The target is a response regulator receiver domain-containing protein from Lysobacter.

Target sequence: MSWRLLFVDDAEEDVELAEFALSELAVPWTRRRVATRDELIAALRDYDPHLVLCDLNLPGFCWEEARQLVFAAAPSPQFAVLTGAVEQAEHLAGLPVWDKNRLDRLPRQVSALLAPLRAAPAA

Starting nanobody, numbered sequentially along its chain: QLQLVESGGGLVQAGGSLRLSCTASGSTYHMGWFRQGPGKEREFVASIIVSSGSTYYVDSVKGRFTISRDNAKNTLYLQMNSLKSEDTAVYYCAAVLGPDDFNDLHWGKGTRVTVSS

Structure prediction before any mutation:
Amino acid sequence: MSWRLLFVDDAEEDVELAEFALSELAVPWTRRRVATRDELIAALRDYDPHLVLCDLNLPGFCWEEARQLVFAAAPSPQFAVLTGAVEQAEHLAGLPVWDKNRLDRLPRQVSALLAPLRAAPAA
Amino acid sequence: QLQLVESGGGLVQAGGSLRLSCTASGSTYHMGWFRQGPGKEREFVASIIVSSGSTYYVDSVKGRFTISRDNAKNTLYLQMNSLKSEDTAVYYCAAVLGPDDFNDLHWGKGTRVTVSS
């Protein structure tokens, strides 16, 4: 019912800017930010996100490990990279790569990934 | 109940400038501007975080638009320079009141900006 968004990002202000851009979403949503491996593992269990928005530059663990942890979760969240350096990430096969410099696109990008889940028959 | 009052819209020739204002009736945490052009979805333009003063601009307006705030007056400004026809839109002021209120965005009624060739 409510979309749960998890930001894996040590840059609090980047997350605040993304949140403001998403404020126009008509669907209820919440967010949590984590910055460490242990925080991510805990949030996958106790927050149970629908979508993980992961930065490429994380202190103390790599985004590839974050991806592996997310894909191993049950249920598995949707996963996208949210980065300020899209050109450096353009060769990431099979992943949505979203631009921190184009937050005007972010509501549409989030809705496109999550709206099919909302349209499923209610349990 | 927060009220946001925009002003400063109008008709301007391409290459010209306008300054938009938005006065909030109470304290805000994060303020910004959205716009909706003819036949388009509303889109985020720029924002400012009140506590840090940090600003954000979408690429299409960087270098041309400047967002600022007069803290004493609780007033948000958008200085728009080098205006282009694609900047034609209704501009909306938006705000959240606290760090956990991101689902409760308050909107102004909008001010129209028309850029003619």

All structures and effects described here are computed predictions, plausible but not verified by measurement.

Problem: Suppose H30R is introduced into the starting nanobody, the first baseline. What happens to predicted binding?

Solution: It decreases sharply. Binder H30 rests against target L17 and F20. With arginine there, this design has no reliable modelled placement, so contacts cannot explain the loss.

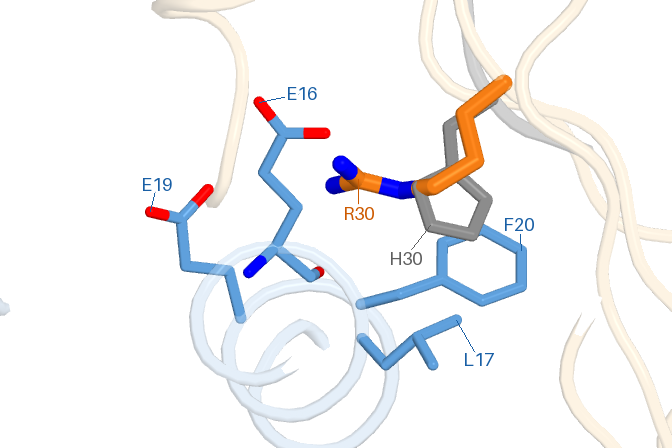
H30R near target E16, L17, E19 and F20, with the old side chain gray, the new one orange and target residues blue. Each close-up shows one of several predicted models, with close polar atoms joined by dashes; the text follows the consensus of the predictions, so the two can differ.

Problem: Consider S47Y. Does it raise, lower or preserve predicted binding?

Solution: It lowers it greatly. The binder's small S47 lies against target F20, and tyrosine leaves the binding arrangement uncertain. There is probably too little room for another ring.

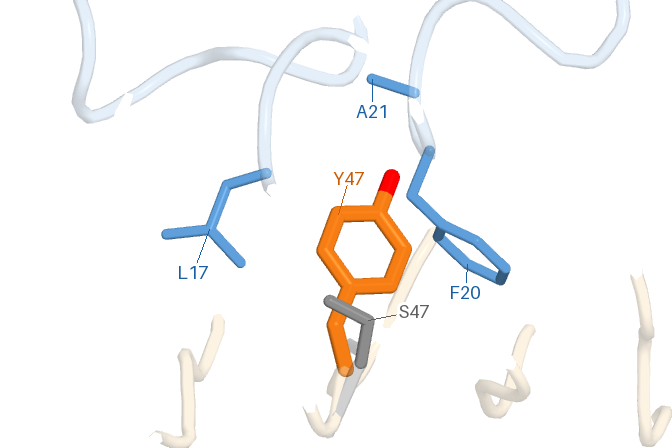
S47Y beside target L17, F20 and A21.

Problem: Would L105T be a step backward for this binder?

Solution: No, it is a large predicted step forward. Leucine touches target F20 and S23, whereas threonine both touches S23 and hydrogen-bonds to it, suggesting that a short polar side chain suits this serine. Elsewhere, binder W107 reaches target S23 and binder D59 gains a backbone hydrogen bond with target N101, while binder I49 leaves target L17. L105T joins the baseline.

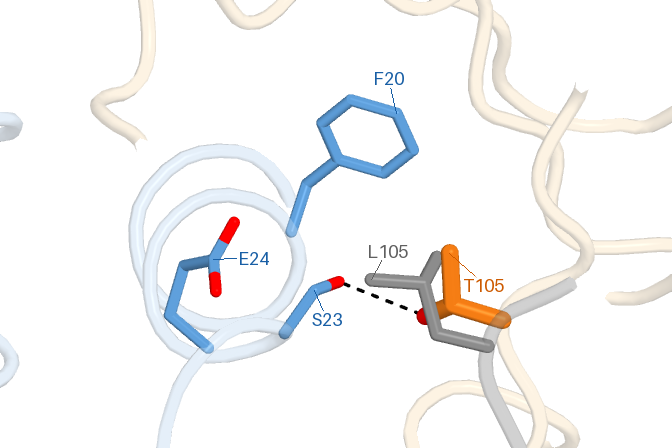
L105T with target F20, S23 and E24.

Problem: If N103S is added, what happens to predicted binding?

Solution: It decreases. Binder N103 hydrogen-bonds to the backbone of target W29, but serine, probably too short to keep that bond, only grazes the residue. Binder F102 also trades contact with target R31 for target F20.

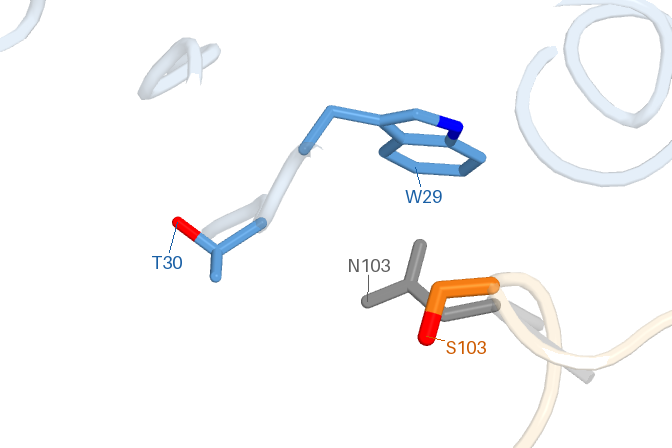
N103S near target W29 and T30.

Problem: Consider T105Y. Is binding expected to rise, fall or hold?

Solution: It is expected to fall steeply. Threonine's hydrogen bond to target S23 is given up, and no dependable complex emerges. Tyrosine also has a hydroxyl, but carries it on a long, rigid ring that may not fit.

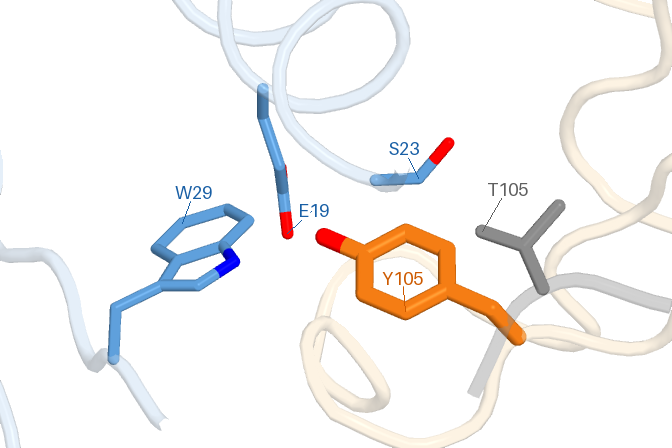
T105Y with target E19, S23 and W29.

Problem: Would T105N set the binder back?

Solution: Yes, predicted binding worsens greatly. Asparagine still touches target S23 but lacks threonine's hydrogen bond, and binder K62 loses a hydrogen bond to target N101. Polarity alone seems insufficient, with the placement of threonine's hydroxyl likely mattering.

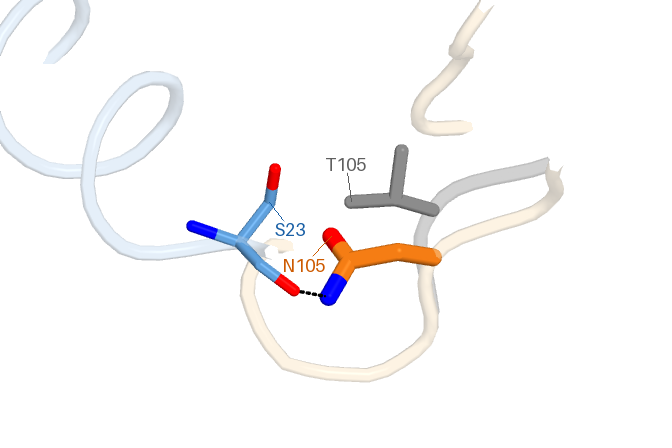
T105N beside target S23.

Problem: Suppose G32W is introduced. How does predicted binding respond?

Solution: It drops sharply. Binder G32 just brushes target F20, and the tryptophan design cannot be placed with confidence. Having no side chain, glycine may leave space that the target's ring needs.

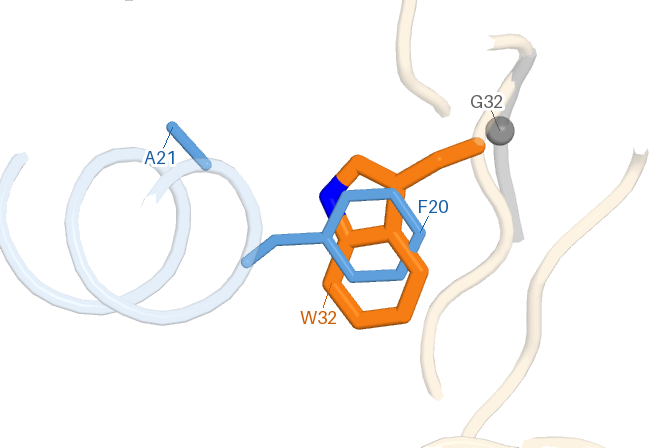
G32W overlaid on the baseline's pose, with target F20 and A21.

Problem: Consider F102D. Does it strengthen, weaken or preserve modelled binding?

Solution: It weakens it greatly. Binder F102 lies against target E19, W29, T30 and R31, while aspartate yields no trustworthy arrangement. Losing a broad ring and bringing negative charge near target E19 could both contribute.

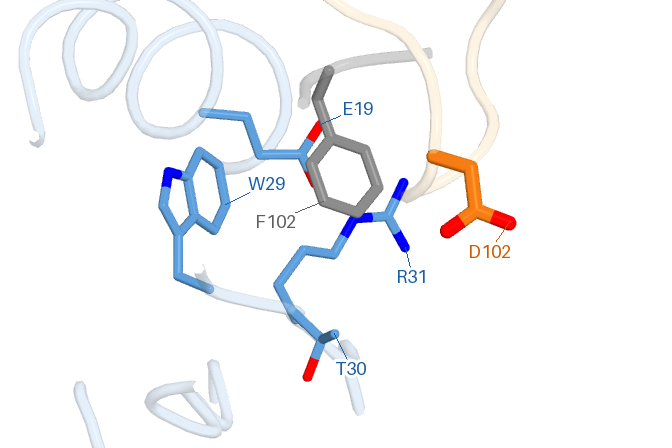
F102D overlaid on the baseline's pose, with target E19, W29, T30 and R31.

Problem: Would F102Y be a step backward?

Solution: No, predicted binding improves. The ring keeps target E19 but exchanges target W29, T30 and R31 for E16 and F20 on the target's helix. Binder F44 also gains contact with target D104. Tyrosine preserves aromatic packing, and its hydroxyl plausibly suits the acidic neighbors. The baseline becomes L105T+F102Y.

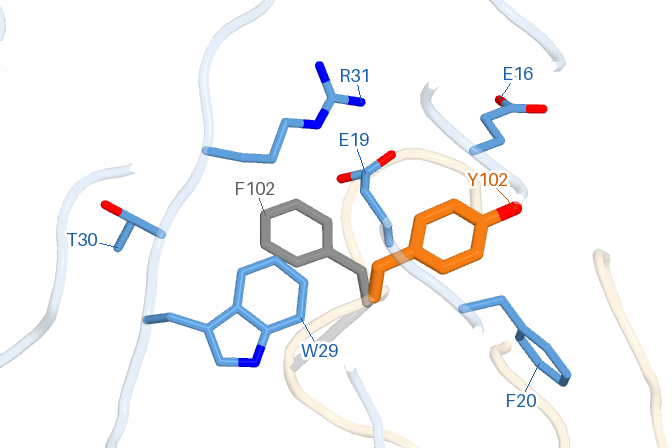
F102Y among target E16, E19, F20, W29, T30 and R31.

Problem: With S52G added, what happens to predicted binding?

Solution: It stays about level. Binder S52 hydrogen-bonds to target E13, and glycine makes no lasting contact, so that bond appears dispensable. The baseline keeps serine.

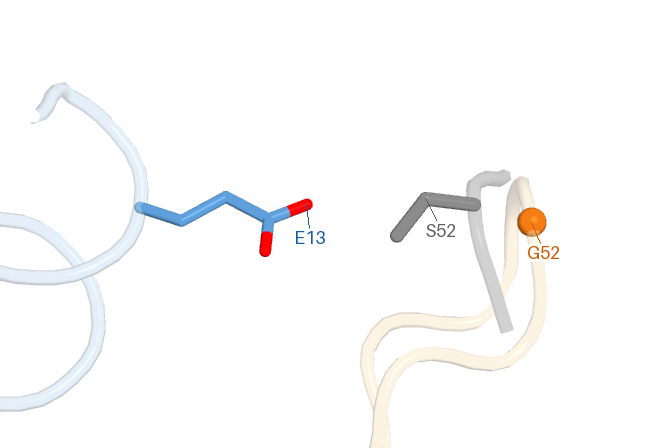
S52G near target E13.

Problem: Consider A95S. Does it raise, lower or preserve predicted binding?

Solution: It roughly preserves it. Binder A95 has no consistent contact, and serine only skims target F20, apparently too lightly to matter. The substitution is not carried forward.

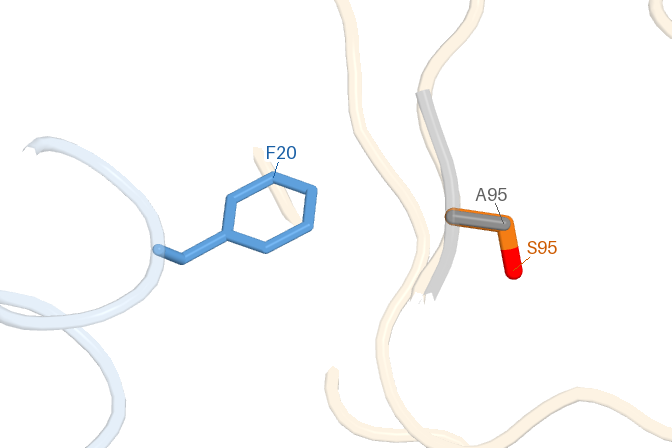
A95S near target F20.

Problem: Would H30V cost this binder ground?

Solution: Yes, modelled binding is much weaker. Valine keeps histidine's contact with target F20 but not with target L17, perhaps for lack of reach. Binder Y102 loses target E16 and F20, and binder D59 no longer packs against target N101. New contacts from binder I49, A94 and P99, to target L17, F20 and R31 respectively, evidently do not compensate.

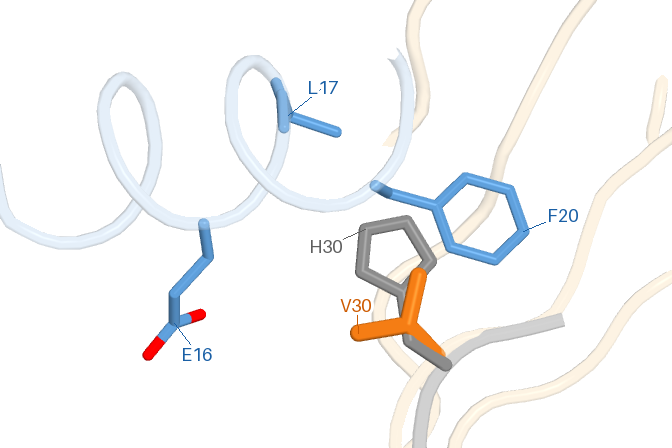
H30V with target E16, L17 and F20.

Problem: Suppose the next design carries G32K. What happens to predicted binding?

Solution: It decreases greatly. Glycine's faint contact with target F20 gives way to an uncertain complex. Lysine and tryptophan differ chemically yet fare alike, which points to limited space at binder position 32.

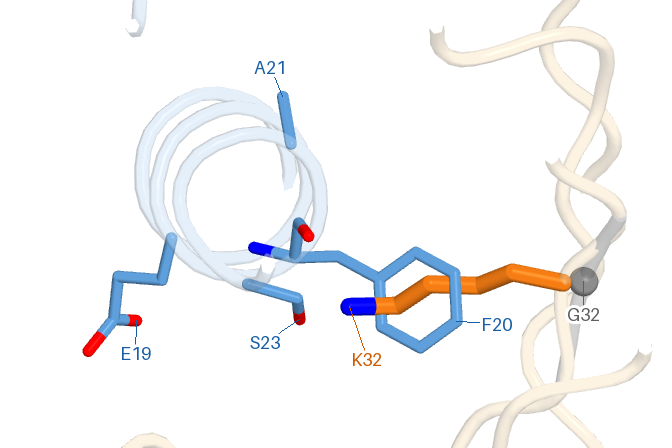
G32K overlaid on the baseline's pose, with target E19, F20, A21 and S23.

Problem: Consider Y29R. Is binding expected to rise, fall or hold?

Solution: It is expected to hold roughly steady. Binder Y29 touches and hydrogen-bonds to target E16, and arginine forms a salt bridge instead. Among other shifts, binder D100 pairs with target R31 and binder Y102 hydrogen-bonds to target E16, while binder D59 loses its backbone bond with target N101. The changes seem to balance, and the baseline keeps tyrosine.

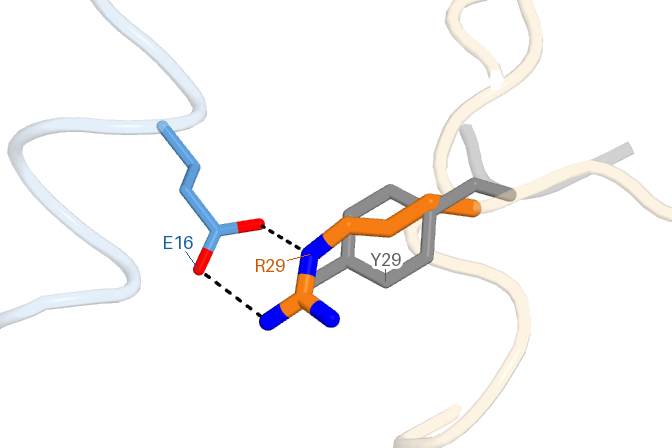
Y29R beside target E16.

Problem: Would A94I be a step backward?

Solution: Yes, predicted binding worsens. Isoleucine presses against target F20, which alanine scarcely reaches, but binder T105 loses its hydrogen bond to target S23, and binder D59 loses its bond and packing with target N101. The added bulk may shift the binder enough to break these polar contacts.

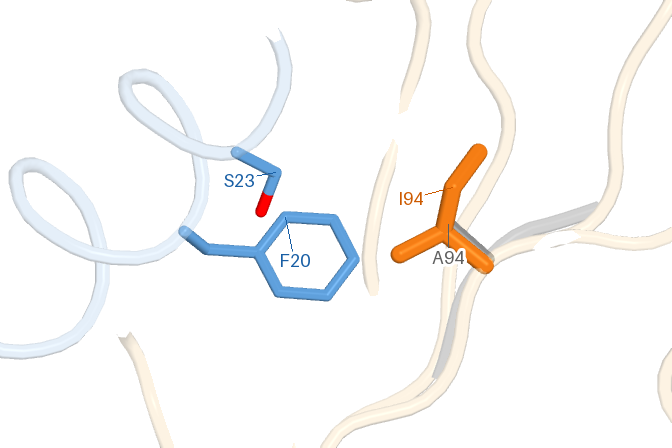
A94I with target F20 and S23.

Problem: If Y29L is introduced, how does predicted binding change?

Solution: It decreases. Leucine loses tyrosine's hydrogen bond and packing with target E16 and finds no steady partner. Since arginine is tolerated, binder position 29 appears to need a long side chain with a polar tip that reaches this glutamate.

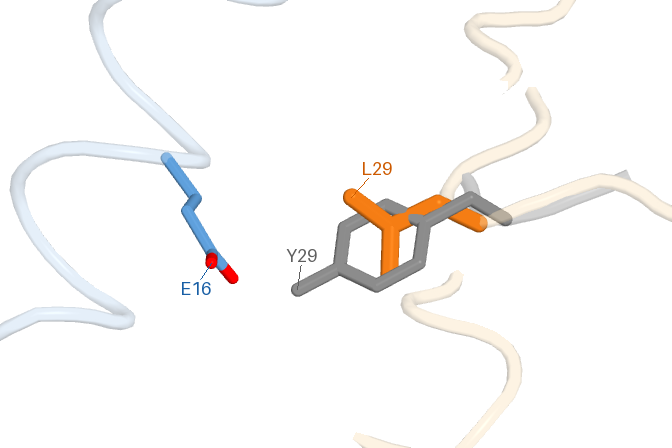
Y29L near target E16.

Problem: Consider H30R on the L105T+F102Y baseline. Does it raise, lower or preserve predicted binding?

Solution: It raises it. Arginine keeps histidine's packing against target L17 and F20 and adds salt bridges to target E13 and E16. These seem to outweigh binder I49 and S52 losing target E13, and binder E41 approaching the like-charged target E24. H30R joins the baseline. The same substitution fares very poorly in the starting nanobody, so its effect depends on the background, although these designs do not show whether L105T, F102Y or both make the difference.

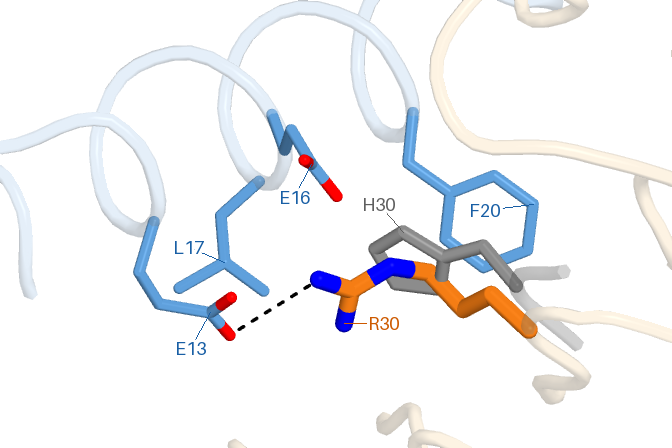
H30R with target E13, E16, L17 and F20.

The best design overall is H30R+F102Y+L105T, which has a confidently modelled interface and is predicted to bind far better than the start.

Final sequence: QLQLVESGGGLVQAGGSLRLSCTASGSTYRMGWFRQGPGKEREFVASIIVSSGSTYYVDSVKGRFTISRDNAKNTLYLQMNSLKSEDTAVYYCAAVLGPDDYNDTHWGKGTRVTVSS

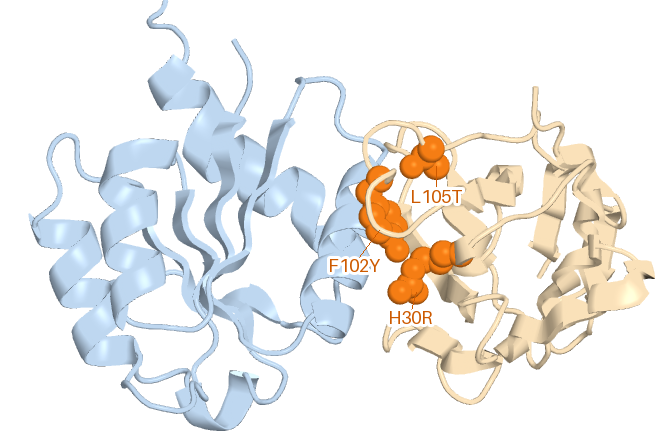
The whole final complex, with the target pale blue, the binder pale orange and the side chains of H30R+F102Y+L105T as orange spheres.

Against this target, the predictions favor a binder that surrounds target F20 without crowding it. Binder R30, F34, F44, V96 and Y102 supply packing, while binder positions 32, 47 and 94 do best staying small. Nearby, target E13 and E16 favor long hydrogen-bond donors: tyrosine or arginine at binder position 29, tyrosine at 102, and arginine at 30 when T105 and Y102 are present.

The predictions also favor well-placed polar contacts, with binder T105 bonding to target S23 and binder N103 to the backbone of target W29. Binder Y56 and D59 engage the backbone around target K100, N101 and L103, though no substitution tests them. They disfavor bulk at binder positions 32, 47 and 94, aliphatic replacements at 29 and 30, aspartate at 102, a shorter side chain at 103, and leucine, asparagine or tyrosine at 105.